The target is a cyclophilin TM1367-like domain-containing protein from Chloroflexota.

Target sequence: MTRIIIISSDSIQLEAELNDTATADAIWNTLPYEARGSTWGDELYFAIPEELNLDLENGQDVVEIGDLGYWPVGNAFCIFFGSTPASTDERPRPASPVTVVGKVLGDATRLREVRAGVLVYVNKKV

Starting minibinder: QPSPRTRALARELRILREMLERMISRGSSSEDIEEMEELISTVERRLDLAMERERQRRRRRRRRQ

A model of the two together, with the target as the first chain:
């Protein structure tokens, strides 16, 4: 079963597909919610309103543009759309390992228009 | 004993400090280093708050006993 979520803010809306990790299952079951987004280079992240308390599931310290991540440190949902302060090349590098939970469908670099402090909505696509 | 969340934050804080050391060693820009330092400070504040909340809960339980 394909699970599509909608990630939206003021003027931007992206669709993403969750993968079949147990972490992605847990995230799916928290939707819908809204949260204040933070940026860290070309990464948008925000706290999940419900504490998941999950350990890493095949944790990654380098990811791809468009990847969705779960960052245990912040109990955060992350969207990577380019290099971060930790990057050594064009690939996104989280500050510490994340579980990859899915991928943006389409062009994740549209998130460069989003500013820190923006209200972000995460919903299931029905 | 600290909660699982507090232990996780402490463990992750050590990992973040190791990343900062790598960034410094490889000559990352001052802007990138400052952003990492700010992230670490945020996590430090969250850990401090978690530990204070746990100390307050323990004091309250002891008074009731």
């Amino acid at each position: 079963m394909t699970r599509i979520i909608i990630i939206s803010s003021d003027s931007i809306q992206l669709e993403a597909e969750l993968n079949d990790t147990a972490t992605a299952d847990a995230i799916w079951n928290t939707l819908p919610y809204e949260a204040r987004g933070s940026t860290w280079g070309d990464e948008l992240y925000f706290a999940i309103p419900e504490e998941l308390n999950l350990d890493l599931e095949n944790g990654q310290d380098v990811v791809e543009i468009g990847d969705l991540g779960y960052w245990p440190v912040g109990n955060a949902f992350c969207i990577f759309f380019g290099s971060t302060p930790a990057s050594t090349d064009e690939r996104p590098r989280p500050a510490s390992p994340v579980t990859v939970v899915g991928k943006v469908l389409g062009d994740a670099t549209r998130l460069r228009e989003v500013r820190a402090g923006v209200l972000v909505y995460v919903n299931k696509k029905v | 004993q600290p909660s699982p969340r507090t232990r996780a934050l402490a463990r992750e804080l050590r990992i973040l400090r190791e990343m900062l050391e790598r960034m410094i060693s490889r000559g990352s820009s001052s802007e990138d280093i400052e952003e990492m330092e700010e992230l670490i400070s945020t996590v430090e504040r969250r850990l401090d708050l978690a530990m204070e909340r746990e100390r307050q809960r323990r004091r309250r339980r002891r008074r009731r006993q």

All structures and binding effects here are computed estimates that only experiments could confirm.

The first design is Arg46Gln, in the binder's second helix, where the arginine hydrogen-bonds to the backbone of target Val73 and rests against Gly74. Predicted affinity is similar to that of the starting design, which remains the incumbent. Glutamine only grazes Val73, so the arginine's contacts seem dispensable in this pose.

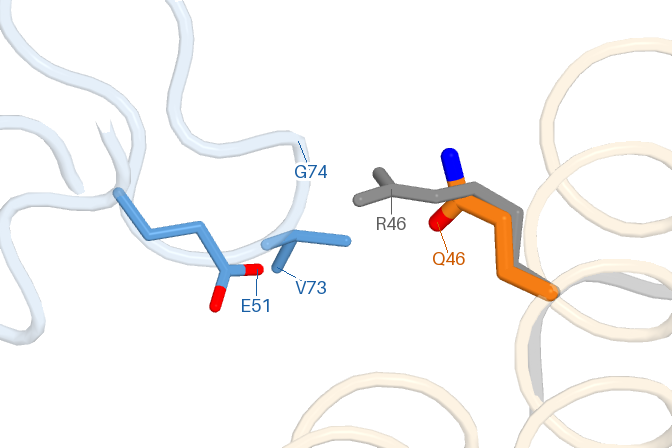
Arg46Gln near target Glu51, Val73 and Gly74, with the old side chain gray, the new one orange and target residues blue. These views use one predicted model apiece and draw its polar contacts as dashes; a bond that most other predictions lack is treated as absent in the text.

Leu16Ser changes a first-helix leucine that sits against target Ala95 and Ser96. This form is predicted to perform worse than the incumbent. Serine hardly reaches either residue, and is probably too small and polar to replace the leucine's packing.

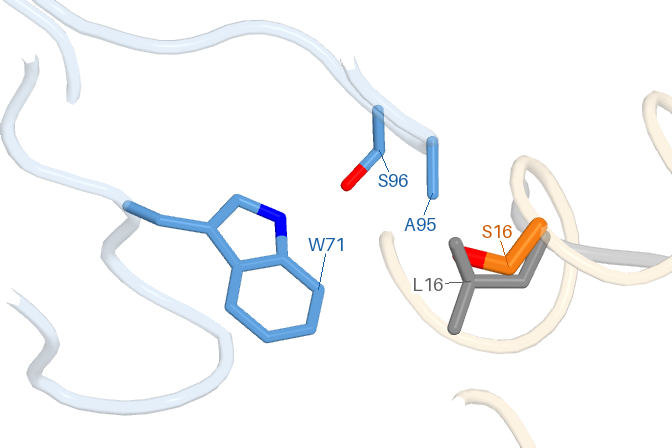
Leu16Ser with target Trp71, Ala95 and Ser96.

One turn earlier, Glu12Ala replaces a side chain that contacts target Val73 and hydrogen-bonds to Ser96. The model shows a loss in affinity. Alanine keeps the Val73 contact but cannot make the hydrogen bond, and binder Leu16 also loses touch with Ser96. Weaker anchoring to that loop is the likely cost.

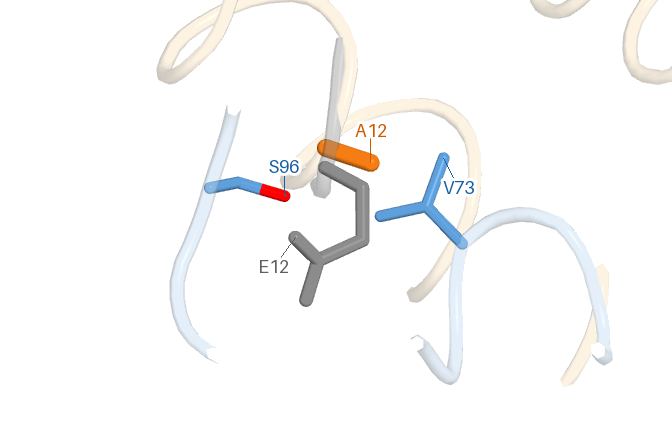
Glu12Ala with target Val73 and Ser96.

Leu9Ile alters another first-helix residue lying against target Val73. Predicted binding is essentially unaffected, and the incumbent stays. Isoleucine only brushes Val73, and binder Leu16 again loses Ser96, suggesting that neither contact needs to be snug.

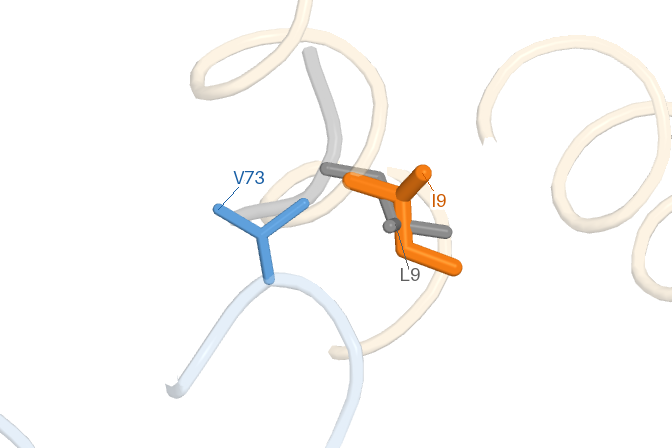
Leu9Ile with target Val73.

Leu16Met/Asp32Leu/Glu35His spans both helices. Leu16 contacts target Ala95 and Ser96, both acidic residues touch Pro85, and Glu35 also has a backbone hydrogen bond with Trp40. Computationally, this binder compares very unfavorably with the incumbent. It cannot be placed reliably on the target, and the blame cannot be assigned to any one mutation.

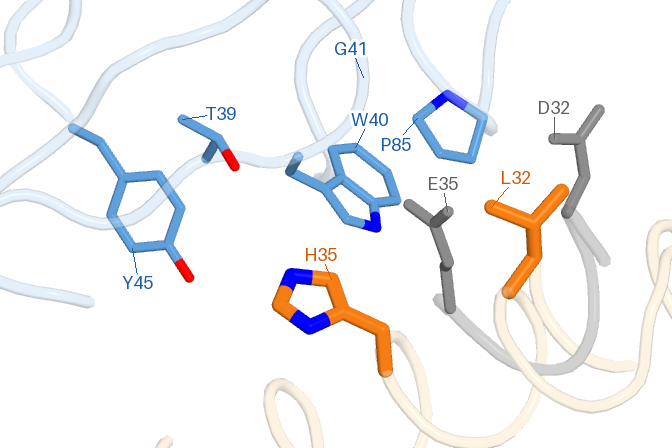
Glu35His and Asp32Leu with target Thr39, Trp40, Gly41, Tyr45 and Pro85.

Leu39Ile changes the second-helix leucine that lies against target Trp40 and Trp71. It likely loses on binding, by a wide margin. Isoleucine still touches both rings, but binder Glu35 gives up its Trp40 hydrogen bond and its Pro85 contact, and Arg26 leaves target Thr88. A few contacts form elsewhere, including one between binder Arg5 and target Asn53. Branching closer to the backbone may change how the helix seats against the tryptophans.

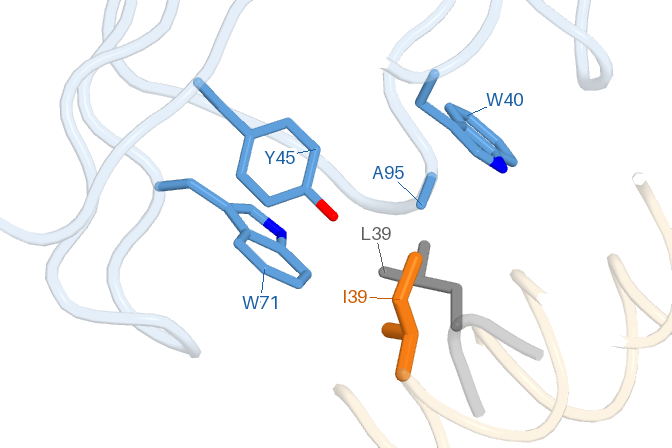
Leu39Ile with target Trp40, Tyr45, Trp71 and Ala95.

Arg5Lys/Met36Pro/Arg46Tyr alters Arg5's salt bridge to target Glu51, Met36's packing against Trp40 and Ala95, and Arg46's contacts with Val73 and Gly74. Predicted affinity is far lower than the incumbent's, and no dependable binding mode emerges. Proline inside a helix is a natural suspect, since it breaks backbone hydrogen bonding, but this design does not isolate it.

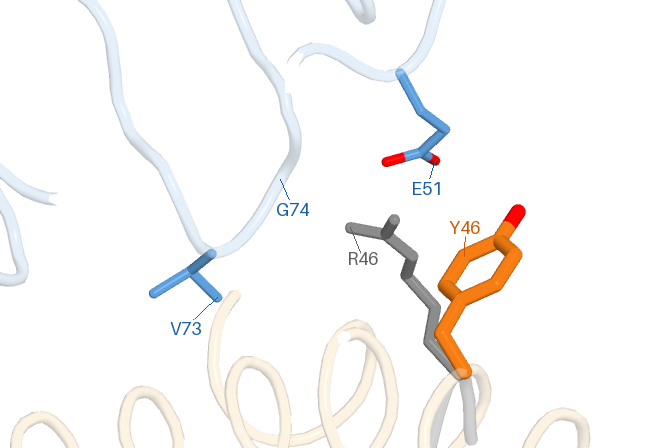
Arg46Tyr laid onto the earlier design's pose, with target Glu51, Val73 and Gly74.

Met36Ile changes only that methionine beside target Trp40 and Ala95. This form is predicted to perform far worse than the incumbent. Its position on the target is uncertain, so there are no contacts to explain the result. Hydrophobicity alone is evidently not enough here.

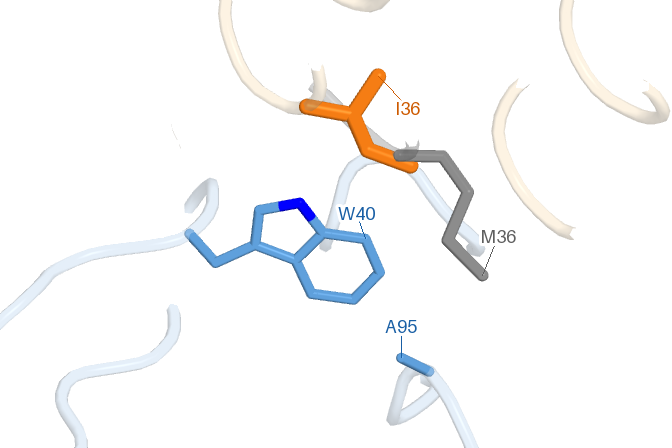
Met36Ile with target Trp40 and Ala95.

Arg26Val replaces a late first-helix arginine that hydrogen-bonds to the backbone of target Ala86 and touches Thr88. The model shows a gain in affinity, making this the new incumbent. Valine has no lasting contact with the target, but the binder shifts. Its Glu35 now hydrogen-bonds to target Thr39 and lies against Thr39 and Trp40, while its Glu12 comes off Val73 and its Leu16 off Ala95 and Ser96. Releasing the arginine's hold may let the second helix settle better.

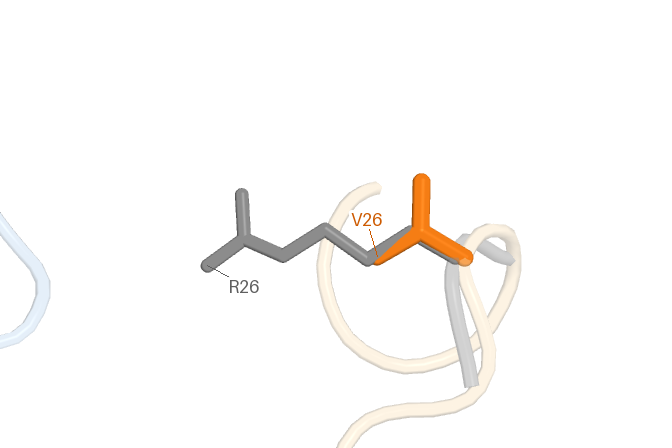
Arg26Val, with the old binder laid onto the variant's pose and no target residue close enough to draw.

On the Val26 background, Arg46Glu reverses the charge of a residue that now forms a salt bridge with target Glu51, besides contacting Val73 and Gly74. Predicted binding suffers badly, and the model finds no convincing placement. Repulsion from Glu51 would explain why glutamate is so costly when neutral glutamine was tolerated, although that comparison spans two poses.

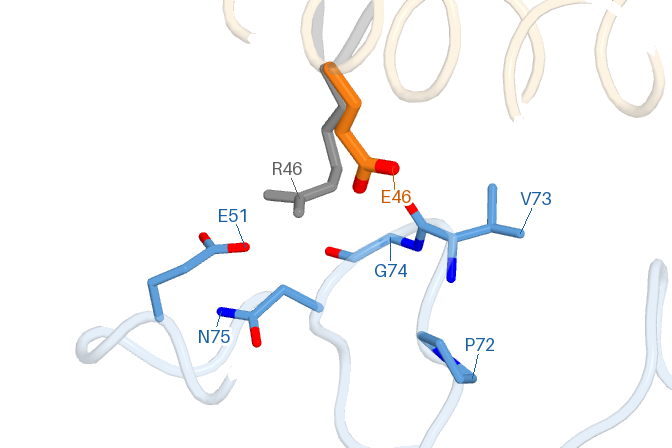
Arg46Glu laid onto the earlier design's pose, with target Glu51, Pro72, Val73, Gly74 and Asn75.

Met19Phe changes a first-helix methionine nestled against target Trp40, Pro85 and Ala86. Computationally, it binds comparably to the incumbent, so methionine stays. Phenylalanine reaches the same residues, and binder Glu12 regains target Val73. The patch appears to accept either large nonpolar side chain.

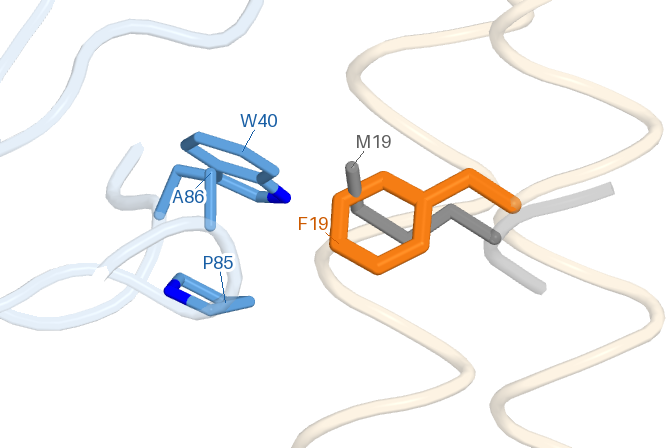
Met19Phe with target Trp40, Pro85 and Ala86.

Met36Thr revisits a methionine that, in the shifted pose, leans only on target Trp40. It likely wins on binding and becomes the incumbent. Threonine hydrogen-bonds to Trp40, while binder Glu12 and Arg46 gain packing against target Val73, and binder Asp32 against Pro85. Isoleucine branches the same way, so threonine's hydroxyl or smaller size is the more plausible advantage, though isoleucine was tried before the shift.

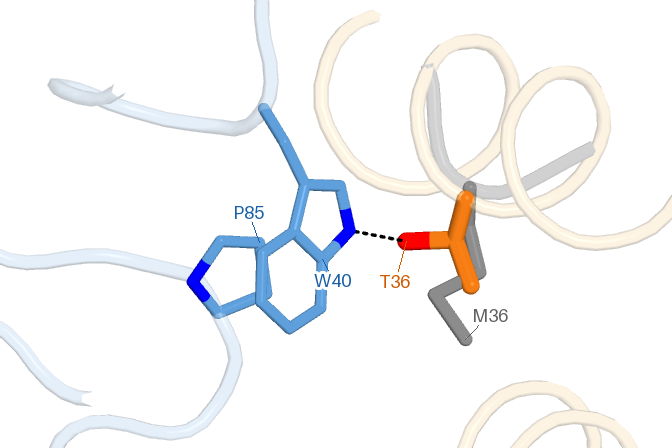
Met36Thr with target Trp40 and Pro85.

With Val26 and Thr36 in place, Glu35Lys replaces a glutamate that lies along target Thr39 and Trp40 and hydrogen-bonds to Thr39 and the Gly41 backbone. Predicted affinity is much lower. Lysine merely skims target Thr39, Trp40 and Ala116, and both hydrogen bonds disappear. The site probably needs an acceptor, a role lysine's charged amine cannot fill.

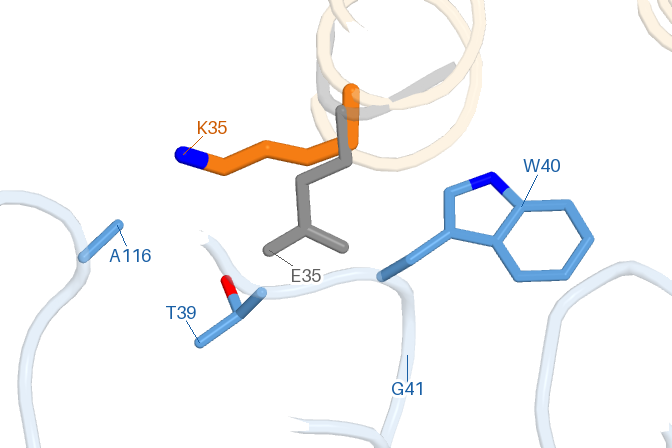
Glu35Lys with target Thr39, Trp40, Gly41 and Ala116.

Glu35Thr/Glu38Phe/Arg46Asp changes that same glutamate, a second-helix neighbor that grazes target Tyr45, and the arginine that pairs with target Glu51 and contacts Val73 through Asn75. This form is predicted to perform far worse than the incumbent, with no trustworthy pose. Shortening residue 35 and putting an acid near Glu51 both echo earlier losses, but the three effects cannot be separated.

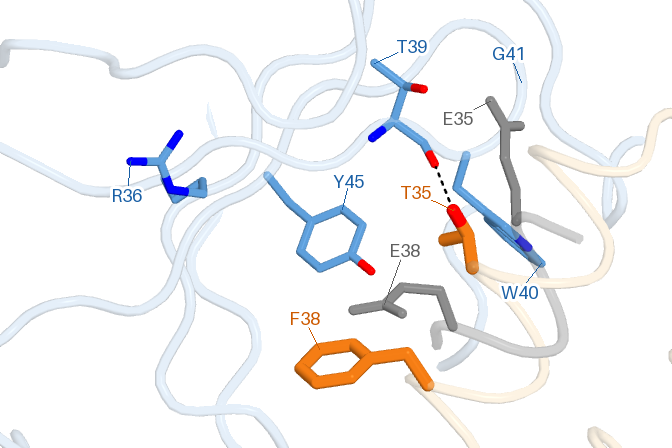
Glu35Thr and Glu38Phe with target Arg36, Thr39, Trp40, Gly41 and Tyr45.

Next is Arg5Lys/Glu12Thr/Glu31Arg. Arg5 pairs with target Glu51 and hydrogen-bonds to Asn53, Glu12 touches Val73 and hydrogen-bonds to Ser96, and Glu31, in the second helix, has no consistent partner. The model shows a gain in affinity, and all three mutations join the incumbent.

Lys5 preserves both of the arginine's interactions. Thr12 keeps the glutamate's contacts and also nestles against target Ser96, while Arg31 just reaches Thr39. Binder Leu16 gains target Trp40 and Ala95, and Met19 gains Pro85, although Asp32 loses it. A shorter hydrogen-bonding residue at 12 may let the first helix sit closer, but no single mutation can be credited.

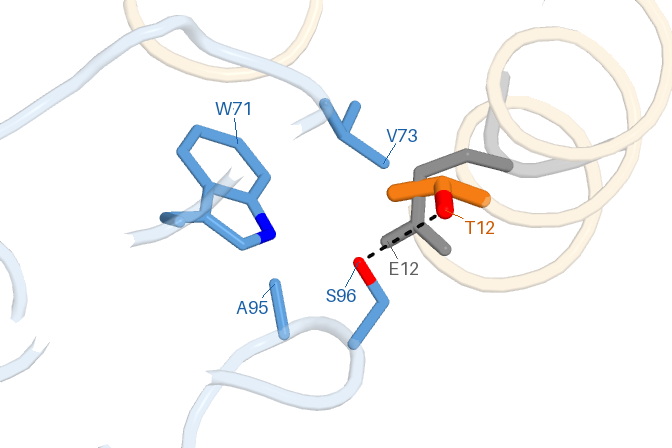
Glu12Thr with target Trp71, Val73, Ala95 and Ser96.

Arg31Lys swaps the new arginine, with its glancing contact to target Thr39, for another basic residue. Predicted binding is about unchanged, and arginine stays. Lysine holds no stable contact, so the touch on Thr39 probably contributes little.

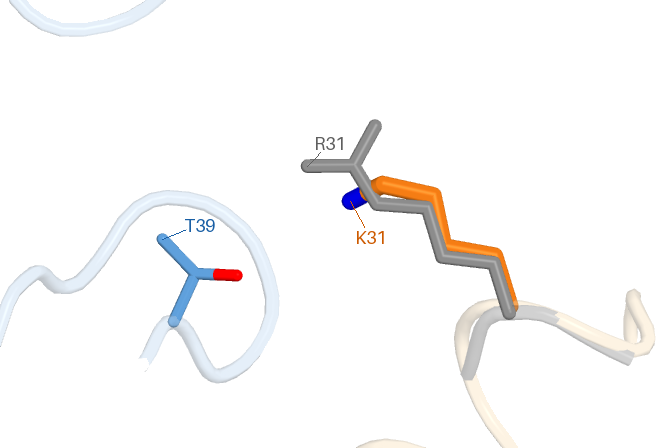
Arg31Lys with target Thr39.

Val43Ala trims a second-helix valine that sits against target Trp71 and Val73. Computationally, it compares unfavorably with the incumbent. Alanine loses Trp71 and scarcely reaches Val73, likely leaving a gap in the hydrophobic packing.

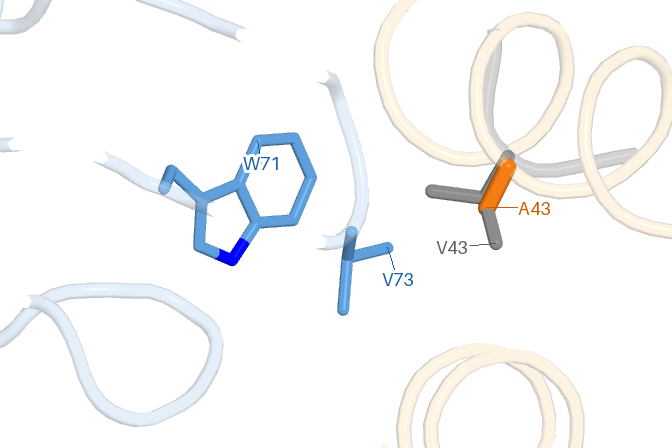
Val43Ala with target Trp71 and Val73.

The best design overall carries Arg5Lys/Glu12Thr/Arg26Val/Glu31Arg/Met36Thr. It is predicted to bind far better than the start, with a confidently modelled interface.

Final sequence: QPSPKTRALARTLRILREMLERMISVGSSSRDIEETEELISTVERRLDLAMERERQRRRRRRRRQ

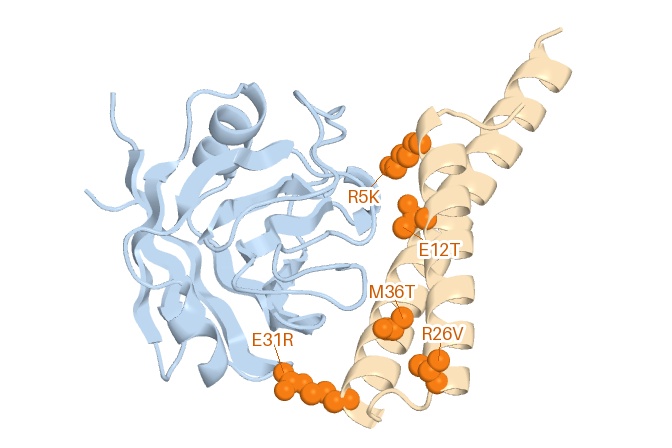
The final complex, with the target pale blue, the binder pale orange and side chains that differ from the start as orange spheres.

Against this target, the predictions favor two helices that cover Trp40, Trp71, Val73 and the Pro85 and Ala95 loops with well-fitted nonpolar side chains. On the binder, that means leucine at 16 and 39 and valine at 43. Position 19 accepts methionine or phenylalanine, and position 9 leucine or isoleucine. Met23 also contacts target Pro85 but was never varied.

Around that core, the favored polar residues are glutamate at 35 for target Thr39 and Gly41, threonine at 36 for Trp40, and a hydrogen-bonding residue at 12 for Ser96. Binder Glu38 adds a hydrogen bond to target Ser38, though its value was not tested alone. Basic residues at 5 and 46 complement target Glu51, and valine is preferred to arginine at 26 despite making no steady contact.

The predictions argue against small replacements at 16 or 43, alanine at 12, lysine at 35 and an acid at 46. They also disfavor isoleucine at 36 or 39, at least in the starting pose, so even conservative hydrophobic swaps beside the target's tryptophans need checking.